Side-chain changes in an antibody Fv directed at a restriction endonuclease

The site on this restriction endonuclease, from unclassified Eubacteriales, posed a problem of mixed chemistry: aromatic side chains lay among acidic and basic ones, so a binder had to cover nonpolar surface while accommodating charges of both signs. All structures and effects described here are plausible but untested predictions from a structural model.

The target sequence, possibly one domain of the enzyme, was: MDGREFERFCAMLLQKNGFTKVQLTQASGDQGVDILAEKGGVQYAIQCKCYSSDLGNTPVQEVNAGRMIYGRHVGVVMTNRYFTRGAKEAAAQTNVLLWDRDTMKDFMRNI

The starting antibody Fv was: VH: QVQLQHSGGGLEQPGGSLRISCAASGFSLNSGYMSWVRQAPGKGLQWVSTINIRKNKMHYADSVRGRFTVSRDTSKNMVYLQMNSLRVEDTALYYCVKEDADDDFWGQGTLVTVSS VL: DIQMTQSPATLSVSPGETVTLSCRASQSVFYDLAWYRHKAGQAPMILVSGAPTRQSGAPARFSGSGYGTEFTLTITSLQSEDFAVYYCLQDLLVALTFGQGTKVEVK

Here is the predicted structure of the unmutated complex.
């Protein structure tokens, strides 16, 4: 499975939606951040997850840690699926946004 | 129990207009996506239009863009498809489809016939 | 748009047989692939979504698999209600696209 393919797809969506300085991180992925981007003066650290099922809280924790490492204002988990209640609760207690399938559909109207 | 009930189909002339409706029962139409999908005689399924219910954002197949308008009235639990400038190739059985994260539900369809 | 190509176009088989239907996407749809059964005179019925996830109400004899551009639906031990047209659908993009259908008919 090529998770890097989904990350490139997400990066293209961000570029089409007015994000700037869109950069894929190194393929390590162990810092929990796949994409760096900016919009409206806000610096984002983004983790992309392509799953066949809903996401739990682990990606939220990973990107929050990675956000701090990359010195970014906001963490994001971006997915083609939805988030569990646990993930939503974890994000509510951190500086992490959850961009689920509905959010991705909104981005896709520009491609 | 969830149901989608169609109304408004029928016969129209090329260049005419028709509005078809989809009434939701057994749930409140307040989120998710509603789509229109059609099947012309002897043909496969073809996507027509989608509306994001909460955000009121609409999307159209190229073949209908500019001629059809999808809309919703959440207070009446209704989705509509306004079809203008009808063409013979719009002749089809039209389904509404409610798509949520884990489920989809199909109406039984309503027939629209466009012929001179 | 993403084009979806199904094969074969038609399958003539006997009840009780096992069949595999194929669906190819013109570009990766990741896991965002669904399968429908459409019997004459009825609304289409979703069988599988998210590529392998069997939907509520779909009989256990249906199984999906695939990722990216290549997907299959396997139907074990065909029943009388399985003689129908089957469609794949990509729902990655907002502009949804169905395959052209595979007709499964009685030999």
């Amino acid at each position: 499975m090529d998770g890097r393919e989904f990350e490139r797809f997400c990066a293209m969506l961000l570029q089409k939606n007015g994000f700037t300085k869109v950069q894929l991180t190194q393929a390590s992925g162990d810092q929990g951040v796949d994409i760096l981007a900016e919009k409206g003066g806000v610096q984002y650290a983004i983790q992309c997850k392509c799953y066949s099922s809903d996401l739990g809280n682990t990606p939220v924790q990973e990107v929050n840690a990675g956000r701090m490492i990359y010195g970014r204002h906001v963490g994001v988990v971006m997915t083609n699926r939805y988030f569990t209640r646990g993930a939503k609760e974890a994000a509510a207690q951190t500086n992490v946004l959850l961009w689920d399938r509905d959010t991705m559909k909104d981005f896709m109207r520009n491609i | 129990q969830v149901q989608l009930q169609h109304s408004g189909g029928g016969l129209e002339q090329p260049g005419g207009s028709l509005r078809i409706s989809c009434a939701a029962s057994g749930f409140s139409l307040n989120s998710g996506y509603m789509s229109w999908v059609r099947q012309a005689p002897g043909k496969g399924l073809q996507w027509v239009s989608t509306i994001n219910i909460r955000k009121n954002k609409m999307h159209y197949a190229d073949s209908v863009r500019g001629r059809f308008t999808v809309s919703r009235d959440t207070s009446k639990n209704m989705v509509y498809l306004q079809m203008n400038s009808l063409r013979v190739e719009d002749t089809a059985l039209y389904y509404c489809v409610k798509e949520d994260a884990d489920d989809d539900f199909w109406g039984q369809g309503t027939l629209v016939t466009v012929s001179s | 748009d993403i084009q979806m190509t199904q094969s074969p176009a038609t399958l003539s088989v006997s009840p009780g047989e096992t069949v595999t239907l194929s669906c190819r996407a013109s570009q990766s749809v990741f896991y965002d692939l669904a399968w429908y059964r459409h019997k004459a005179g009825q609304a289409p019925m979703i069988l599988v979504s998210g590529a392998p996830t069997r939907q509520s109400g779909a009989p256990a004899r249906f199984s999906g698999s695939g990722y990216g551009t290549e997907f299959t639906l396997t139907i074990t031990s065909l029943q009388s209600e399985d003689f129908a047209v089957y469609y794949c659908l990509q729902d990655l993009l907002v502009a949804l696209t169905f395959g052209q259908g595979t007709k499964v008919e009685v030999k």

Numbering is sequential along each chain. Binder residues are marked VH or VL, and unmarked residues belong to the target. Each candidate was made from, and compared with, the best design so far, called the parent.

The first candidate combined VL F30M and VL V94D. VL Phe30, in CDR-L1, lay against Glu5, Phe6, Phe9 and Cys50, while VL Val94, in CDR-L3, grazed Lys105. The pair was predicted to be very harmful, and no reliable pose emerged. Losing a ring beside target aromatics or adding a charge could have been responsible, but the effects were not separable.

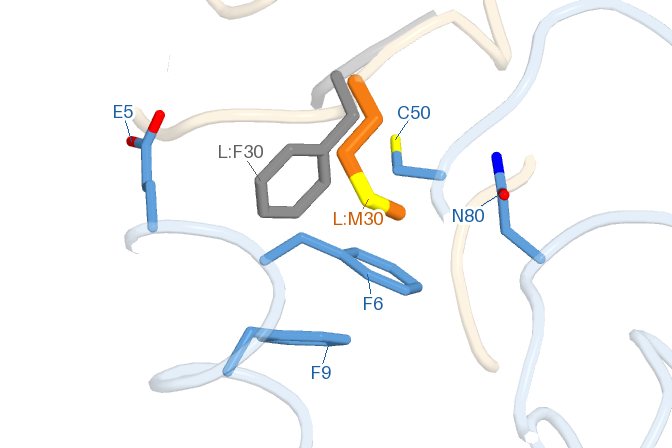
VL F30M is overlaid on the parent's pose, with the old side chain gray, the new one orange, and target Glu5, Phe6, Phe9, Cys50 and Asn80 blue. These views use one predicted model apiece and draw its polar contacts as dashes; the text follows the consensus of the predictions, so the two can differ.

VH K55L replaced a CDR-H2 lysine that rested on Asp106 and formed a salt bridge with it. This change was computed to be unfavorable. The leucine only brushed Asp106 and Arg109, suggesting that a nonpolar side chain could not make up for the lost charge pair.

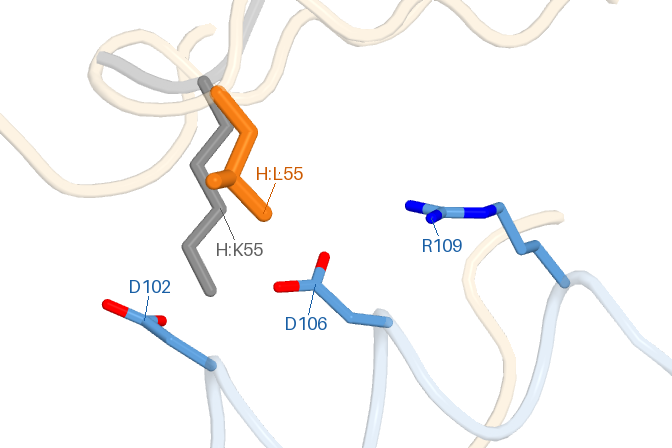
VH K55L is shown with target Asp102, Asp106 and Arg109.

VL D32G removed a CDR-L1 side chain that hydrogen-bonded to Asn80 and paired with the charge of target Arg101. It was predicted to be harmful, and the complex could not be placed with confidence. Glycine offers no polar side chain and may also have loosened the loop.

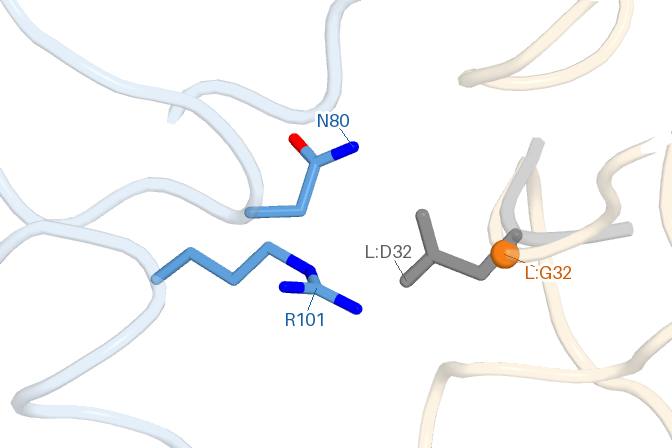
VL D32G is shown with target Asn80 and Arg101.

The next candidate carried VH A101R, VH D102G and VL V94L. In CDR-H3, VH Ala101 sat against Tyr82 and VH Asp102 just reached Arg81; VL Val94 lightly touched Lys105. The set was predicted to be helpful and became the parent. Both new VH residues grazed Tyr82, VL Leu94 settled against Arg109, and VL Leu93 gained contact with Phe9, although VH Lys55 lost its packing on Asp106 and VL Asp32 its bond to Asn80. Fuller nonpolar contact from CDR-L3 may have contributed, but no change was isolated.

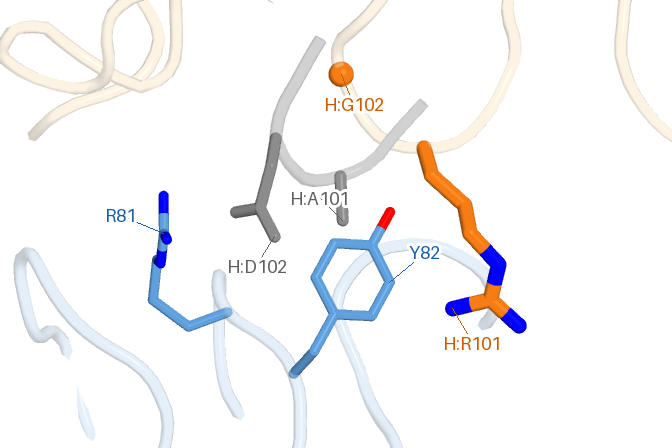
VH A101R and VH D102G are shown with target Arg81 and Tyr82.

VL F30I, VL L93N and VL L94I were then made together. VL Phe30 covered Glu5, Phe6, Phe9 and Cys50, VL Leu93 met Phe9 and Met108, and VL Leu94 met Arg109. The result was computed to be strongly unfavorable, with no dependable pose. Altering two residues around Phe9 plausibly disrupted that hydrophobic patch, though the share of each change was unknown.

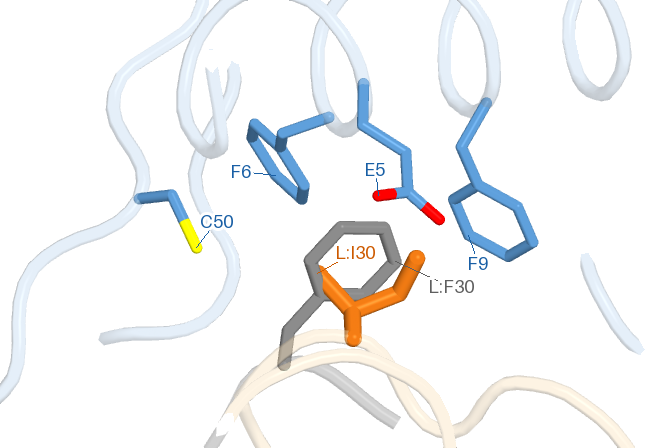
VL F30I is shown with target Glu5, Phe6, Phe9 and Cys50.

VL F30V alone put a small branched side chain in place of the ring lying on Glu5, Phe6, Phe9 and Cys50. It was predicted to be very harmful. No trustworthy pose was obtained, probably because valine could not span the surface that phenylalanine had covered.

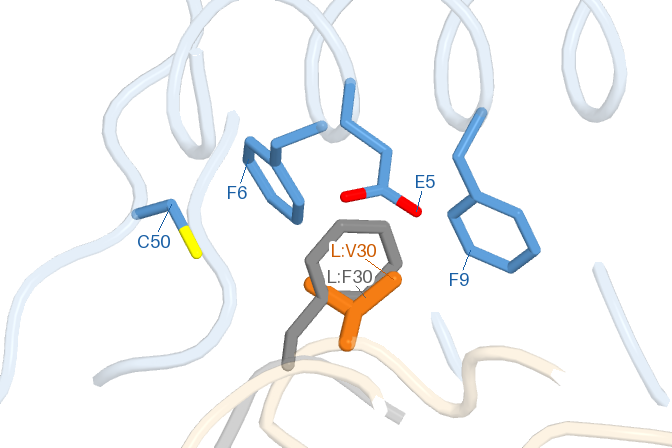
VL F30V is shown with target Glu5, Phe6, Phe9 and Cys50.

VH E99D shortened a CDR-H3 acid that formed a salt bridge with Lys105. The change was computed to be favorable and was kept. The aspartate had no steady target contact, but VH Lys55 packed against Asp106, VH Lys57 against Arg109, and VL Asp32 regained its bond to Asn80. Meanwhile VH Tyr33 and VH Asn52 lost hydrogen bonds to Asp106, and VL Leu92 left Met108. The interface seemed to have shifted, and these mixed contacts did not clearly explain the gain.

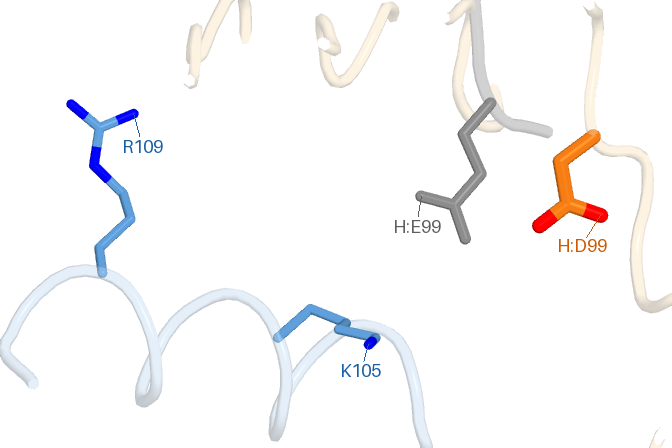
VH E99D is shown with target Lys105 and Arg109.

VL L92Y enlarged a CDR-L3 residue that lay against Phe9 and bonded to Lys105 through its backbone. The prediction was that this was harmful. Tyrosine preserved both contacts, but VL Phe30 came away from Phe9, so the larger ring may have crowded its neighbor.

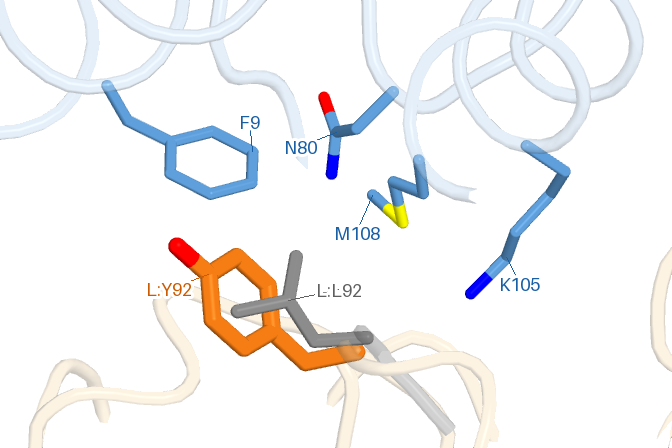
VL L92Y is shown with target Phe9, Asn80, Lys105 and Met108.

VL F30V was tried again, now in the parent carrying VH Asp99, where the ring still touched Glu5, Phe6, Phe9 and Cys50. It was computed to be strongly unfavorable and again gave no reliable pose. The need for the larger side chain apparently persisted in this background.

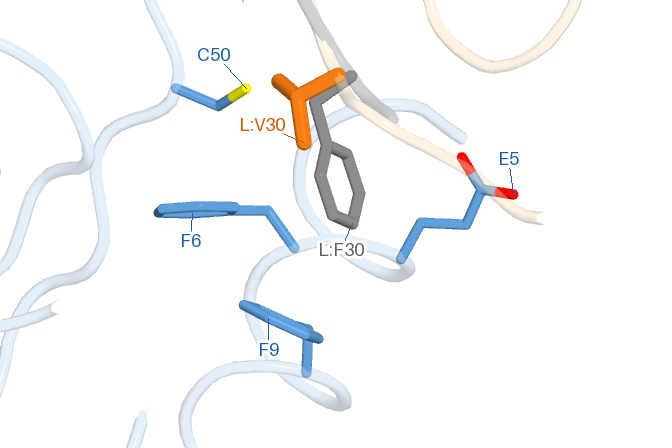
VL F30V is overlaid on the parent's pose beside target Glu5, Phe6, Phe9 and Cys50.

VH K57L replaced a CDR-H2 lysine that lay along Arg109, close to its positive charge. Predicted to be helpful, this change was carried forward. Leucine kept the contact with Arg109, and the backbone of VL Leu93 gained a hydrogen bond to Lys105. The likely benefit was that packing survived while repulsion between like charges disappeared.

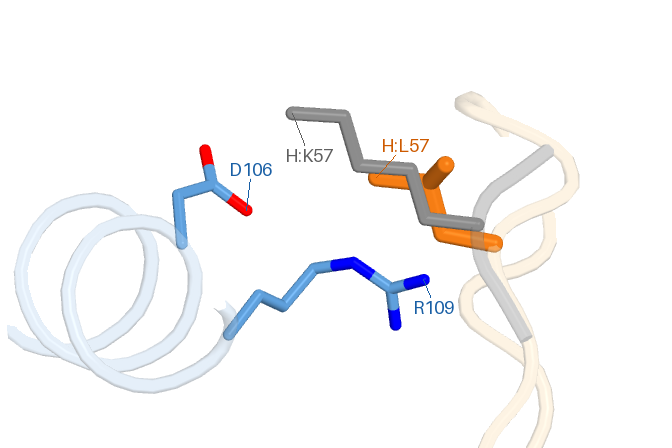
VH K57L is shown with target Asp106 and Arg109.

VL L92S put a small polar residue in place of the leucine that met Phe9 and made a backbone bond to Lys105. This candidate was computed to be unfavorable. Serine only skimmed Lys105 and Met108, and new contacts between VL Tyr67 and Asp2 apparently did not offset the lost cover over Phe9.

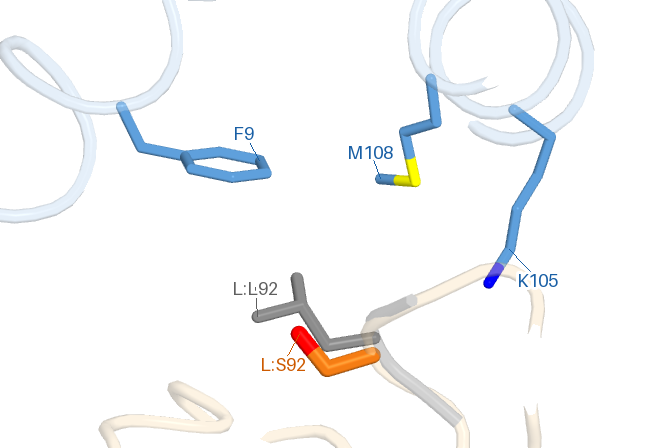
VL L92S is shown with target Phe9, Lys105 and Met108.

VL F30L exchanged the ring on Glu5, Phe6, Phe9 and Cys50 for a sizable aliphatic side chain. The exchange was predicted to be very harmful. Leucine still reached Glu5, Phe6 and Phe9 but missed Cys50, and among other shifts VL Tyr31 lost Tyr51. Hydrophobicity alone therefore seemed insufficient, and the reach and flat face of phenylalanine probably mattered.

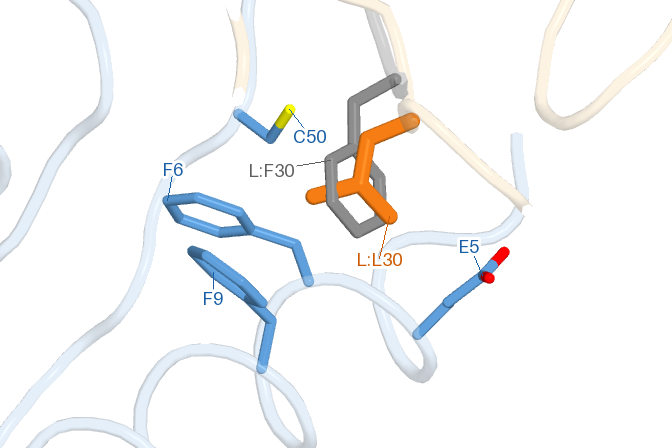
VL F30L is shown with target Glu5, Phe6, Phe9 and Cys50.

Another candidate combined VH Y33F, VH D104F and VL D32Q. VH Tyr33, in CDR-H1, hydrogen-bonded to target Asp102, and VH Asp104 had no lasting contact. VL Asp32 bonded to Asn80 and formed salt bridges with target Arg81 and Arg101. The combination was computed to be favorable and became the parent. VH Phe33 lay against target Asp102 and Lys105, VH Phe104 grazed target Arg101, and VL Gln32 both bonded to and packed against Asn80. VH Asp99 gained salt bridges to target Arg101 and Lys105, and VH Asn52 bonded to Asp106, while VL Asp91 and VL Leu92 lost backbone bonds. Charge pairing may have been usefully redistributed toward VH, but no single change could be credited.

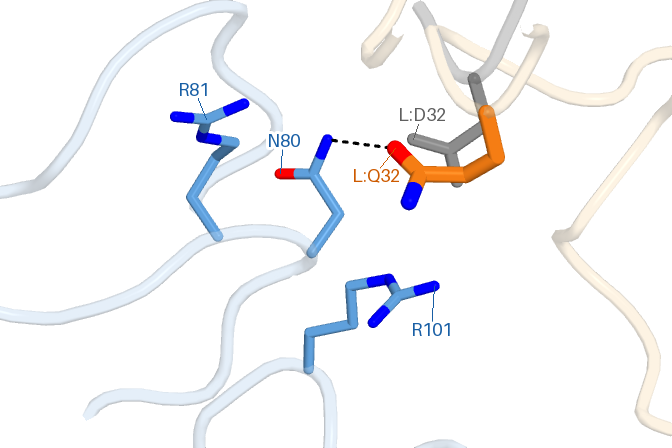
VL D32Q is shown with target Asn80, Arg81 and Arg101.

VH F33L, VL S28G and VL D91G followed as a set. VH Phe33 rested on target Asp102 and Lys105, VL Ser28 brushed Glu5, and VL Asp91 formed a salt bridge with target Arg101. Together they were predicted to be very harmful. VH Leu33 kept only Lys105, VL Gly28 still brushed Glu5, and VL Gly91 made backbone bonds to target Arg101 and Lys105. Amid other rearrangements, VH Asp99 lost its bridge to Lys105 and VL Gln32 its bond to Asn80. Reduced charge pairing and the missing ring were both possible causes.

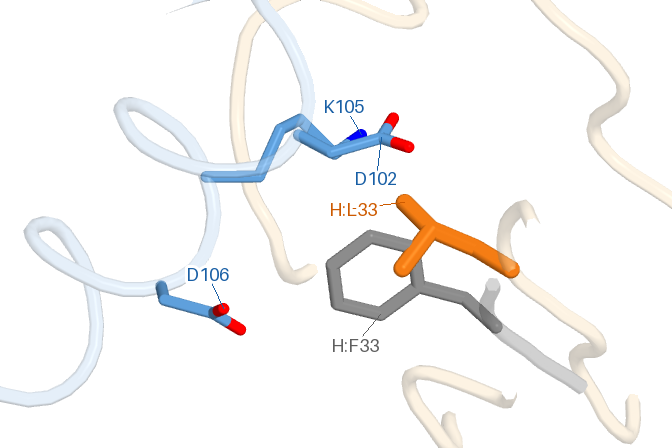
VH F33L is shown with target Asp102, Lys105 and Asp106.

VL Y31D placed an acid where a CDR-L1 tyrosine covered Met1, Cys50, Tyr51 and Ser52. The effect was computed to be strongly unfavorable. The aspartate bonded to Asn80 and formed a salt bridge with Arg81, but the ring's contacts vanished, VL Gln32 lost its bond to Asn80, and VH Asp99 lost its bridge to Lys105. New polar contacts apparently could not replace broad aromatic packing.

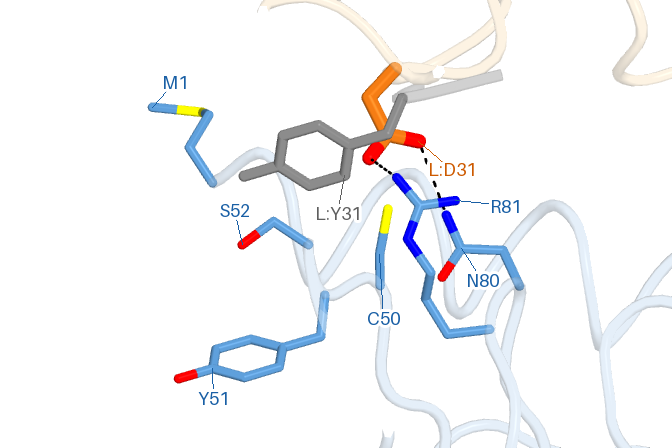
VL Y31D is shown with target Met1, Cys50, Tyr51, Ser52, Asn80 and Arg81.

VH G102N was paired with VL P52V. VH Gly102 had slight contact with target Tyr82 and Arg101, and VL Pro52, in CDR-L2, sat against target Ser52. The pair was predicted to be helpful and was retained. VH Asn102 packed against target Arg101, VL Val52 only grazed target Ser52, and VH Arg101 gained a salt bridge with Asp54. Closer engagement of CDR-H3 was a plausible reason, though either change could have produced it.

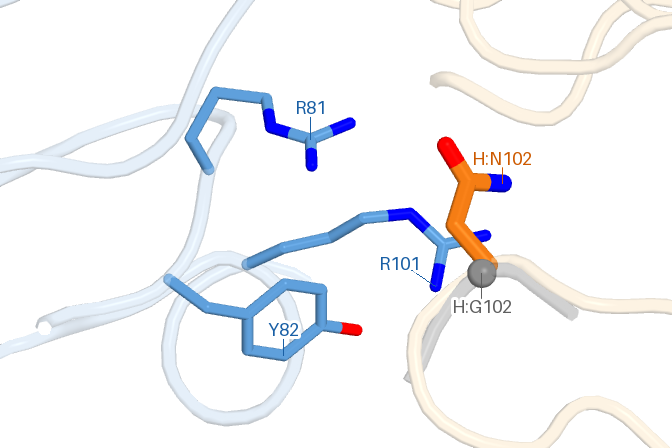
VH G102N is shown with target Arg81, Tyr82 and Arg101.

VH R101E was combined with VL S28H. VH Arg101 formed a salt bridge with Asp54 and lay on Tyr82, near the like charge of Lys88; VL Ser28 just touched Glu5. This pair was computed to be unfavorable. VL His28 bonded to and packed against Glu5. VH Glu101 kept Tyr82 but faced the negative charge of Asp54, and VH Asn102 lost its packing on target Arg101. Turning an attraction into a repulsion probably outweighed the histidine's contacts, although the changes were not tested apart.

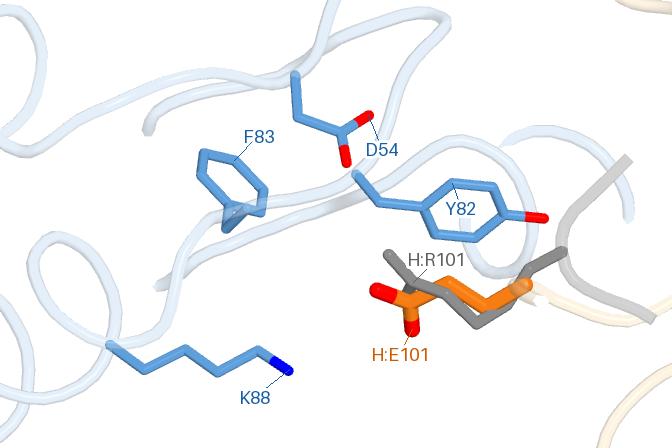
VH R101E is shown with target Asp54, Tyr82, Phe83 and Lys88.

The best design overall was the candidate that introduced VH G102N and VL P52V. Relative to the start, it carried Y33F, K57L, E99D, A101R, D102N and D104F in VH, and D32Q, P52V and V94L in VL. It was computed to be far more favorable than the starting Fv, and its interface was predicted with confidence.

Its sequence was: VH: QVQLQHSGGGLEQPGGSLRISCAASGFSLNSGFMSWVRQAPGKGLQWVSTINIRKNLMHYADSVRGRFTVSRDTSKNMVYLQMNSLRVEDTALYYCVKDDRNDFFWGQGTLVTVSS VL: DIQMTQSPATLSVSPGETVTLSCRASQSVFYQLAWYRHKAGQAPMILVSGAVTRQSGAPARFSGSGYGTEFTLTITSLQSEDFAVYYCLQDLLLALTFGQGTKVEVK

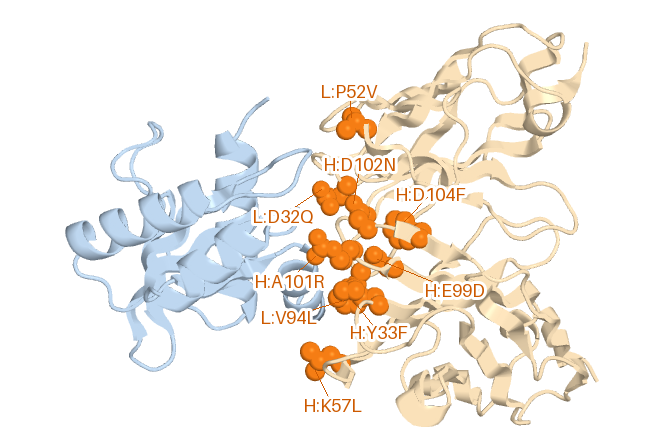
The whole final complex is shown with the target pale blue, the binder pale orange, and side chains that differ from the start as orange spheres.

Above all, the predictions favored aromatic cover from CDR-L1: VL Phe30 over Glu5, Phe6, Phe9 and Cys50, and VL Tyr31 over Met1 and the target loop from Cys50 to Ser52. Beside them, VL Leu92 suited Phe9 and Met108 better than a bulkier or a small polar residue. Along the helix bearing Asp106 and Arg109, they favored a positive VH Lys55 opposite the acid and a nonpolar VH Leu57 against the arginine.

With less certainty about individual contributions, they also favored acids at VH 99 and VL 91 facing the basic patch of target Arg101 and Lys105, a basic VH 101 near Asp54, and a polar VL 32 able to reach Asn80. VH Phe33, VH Asn102 and VL Leu94 added packing along the same target helix. The changes to avoid were removing either CDR-L1 ring, even for an aliphatic side chain at VL 30, trimming polar contact residues to glycine, and placing like charges beside Asp54 or Arg109.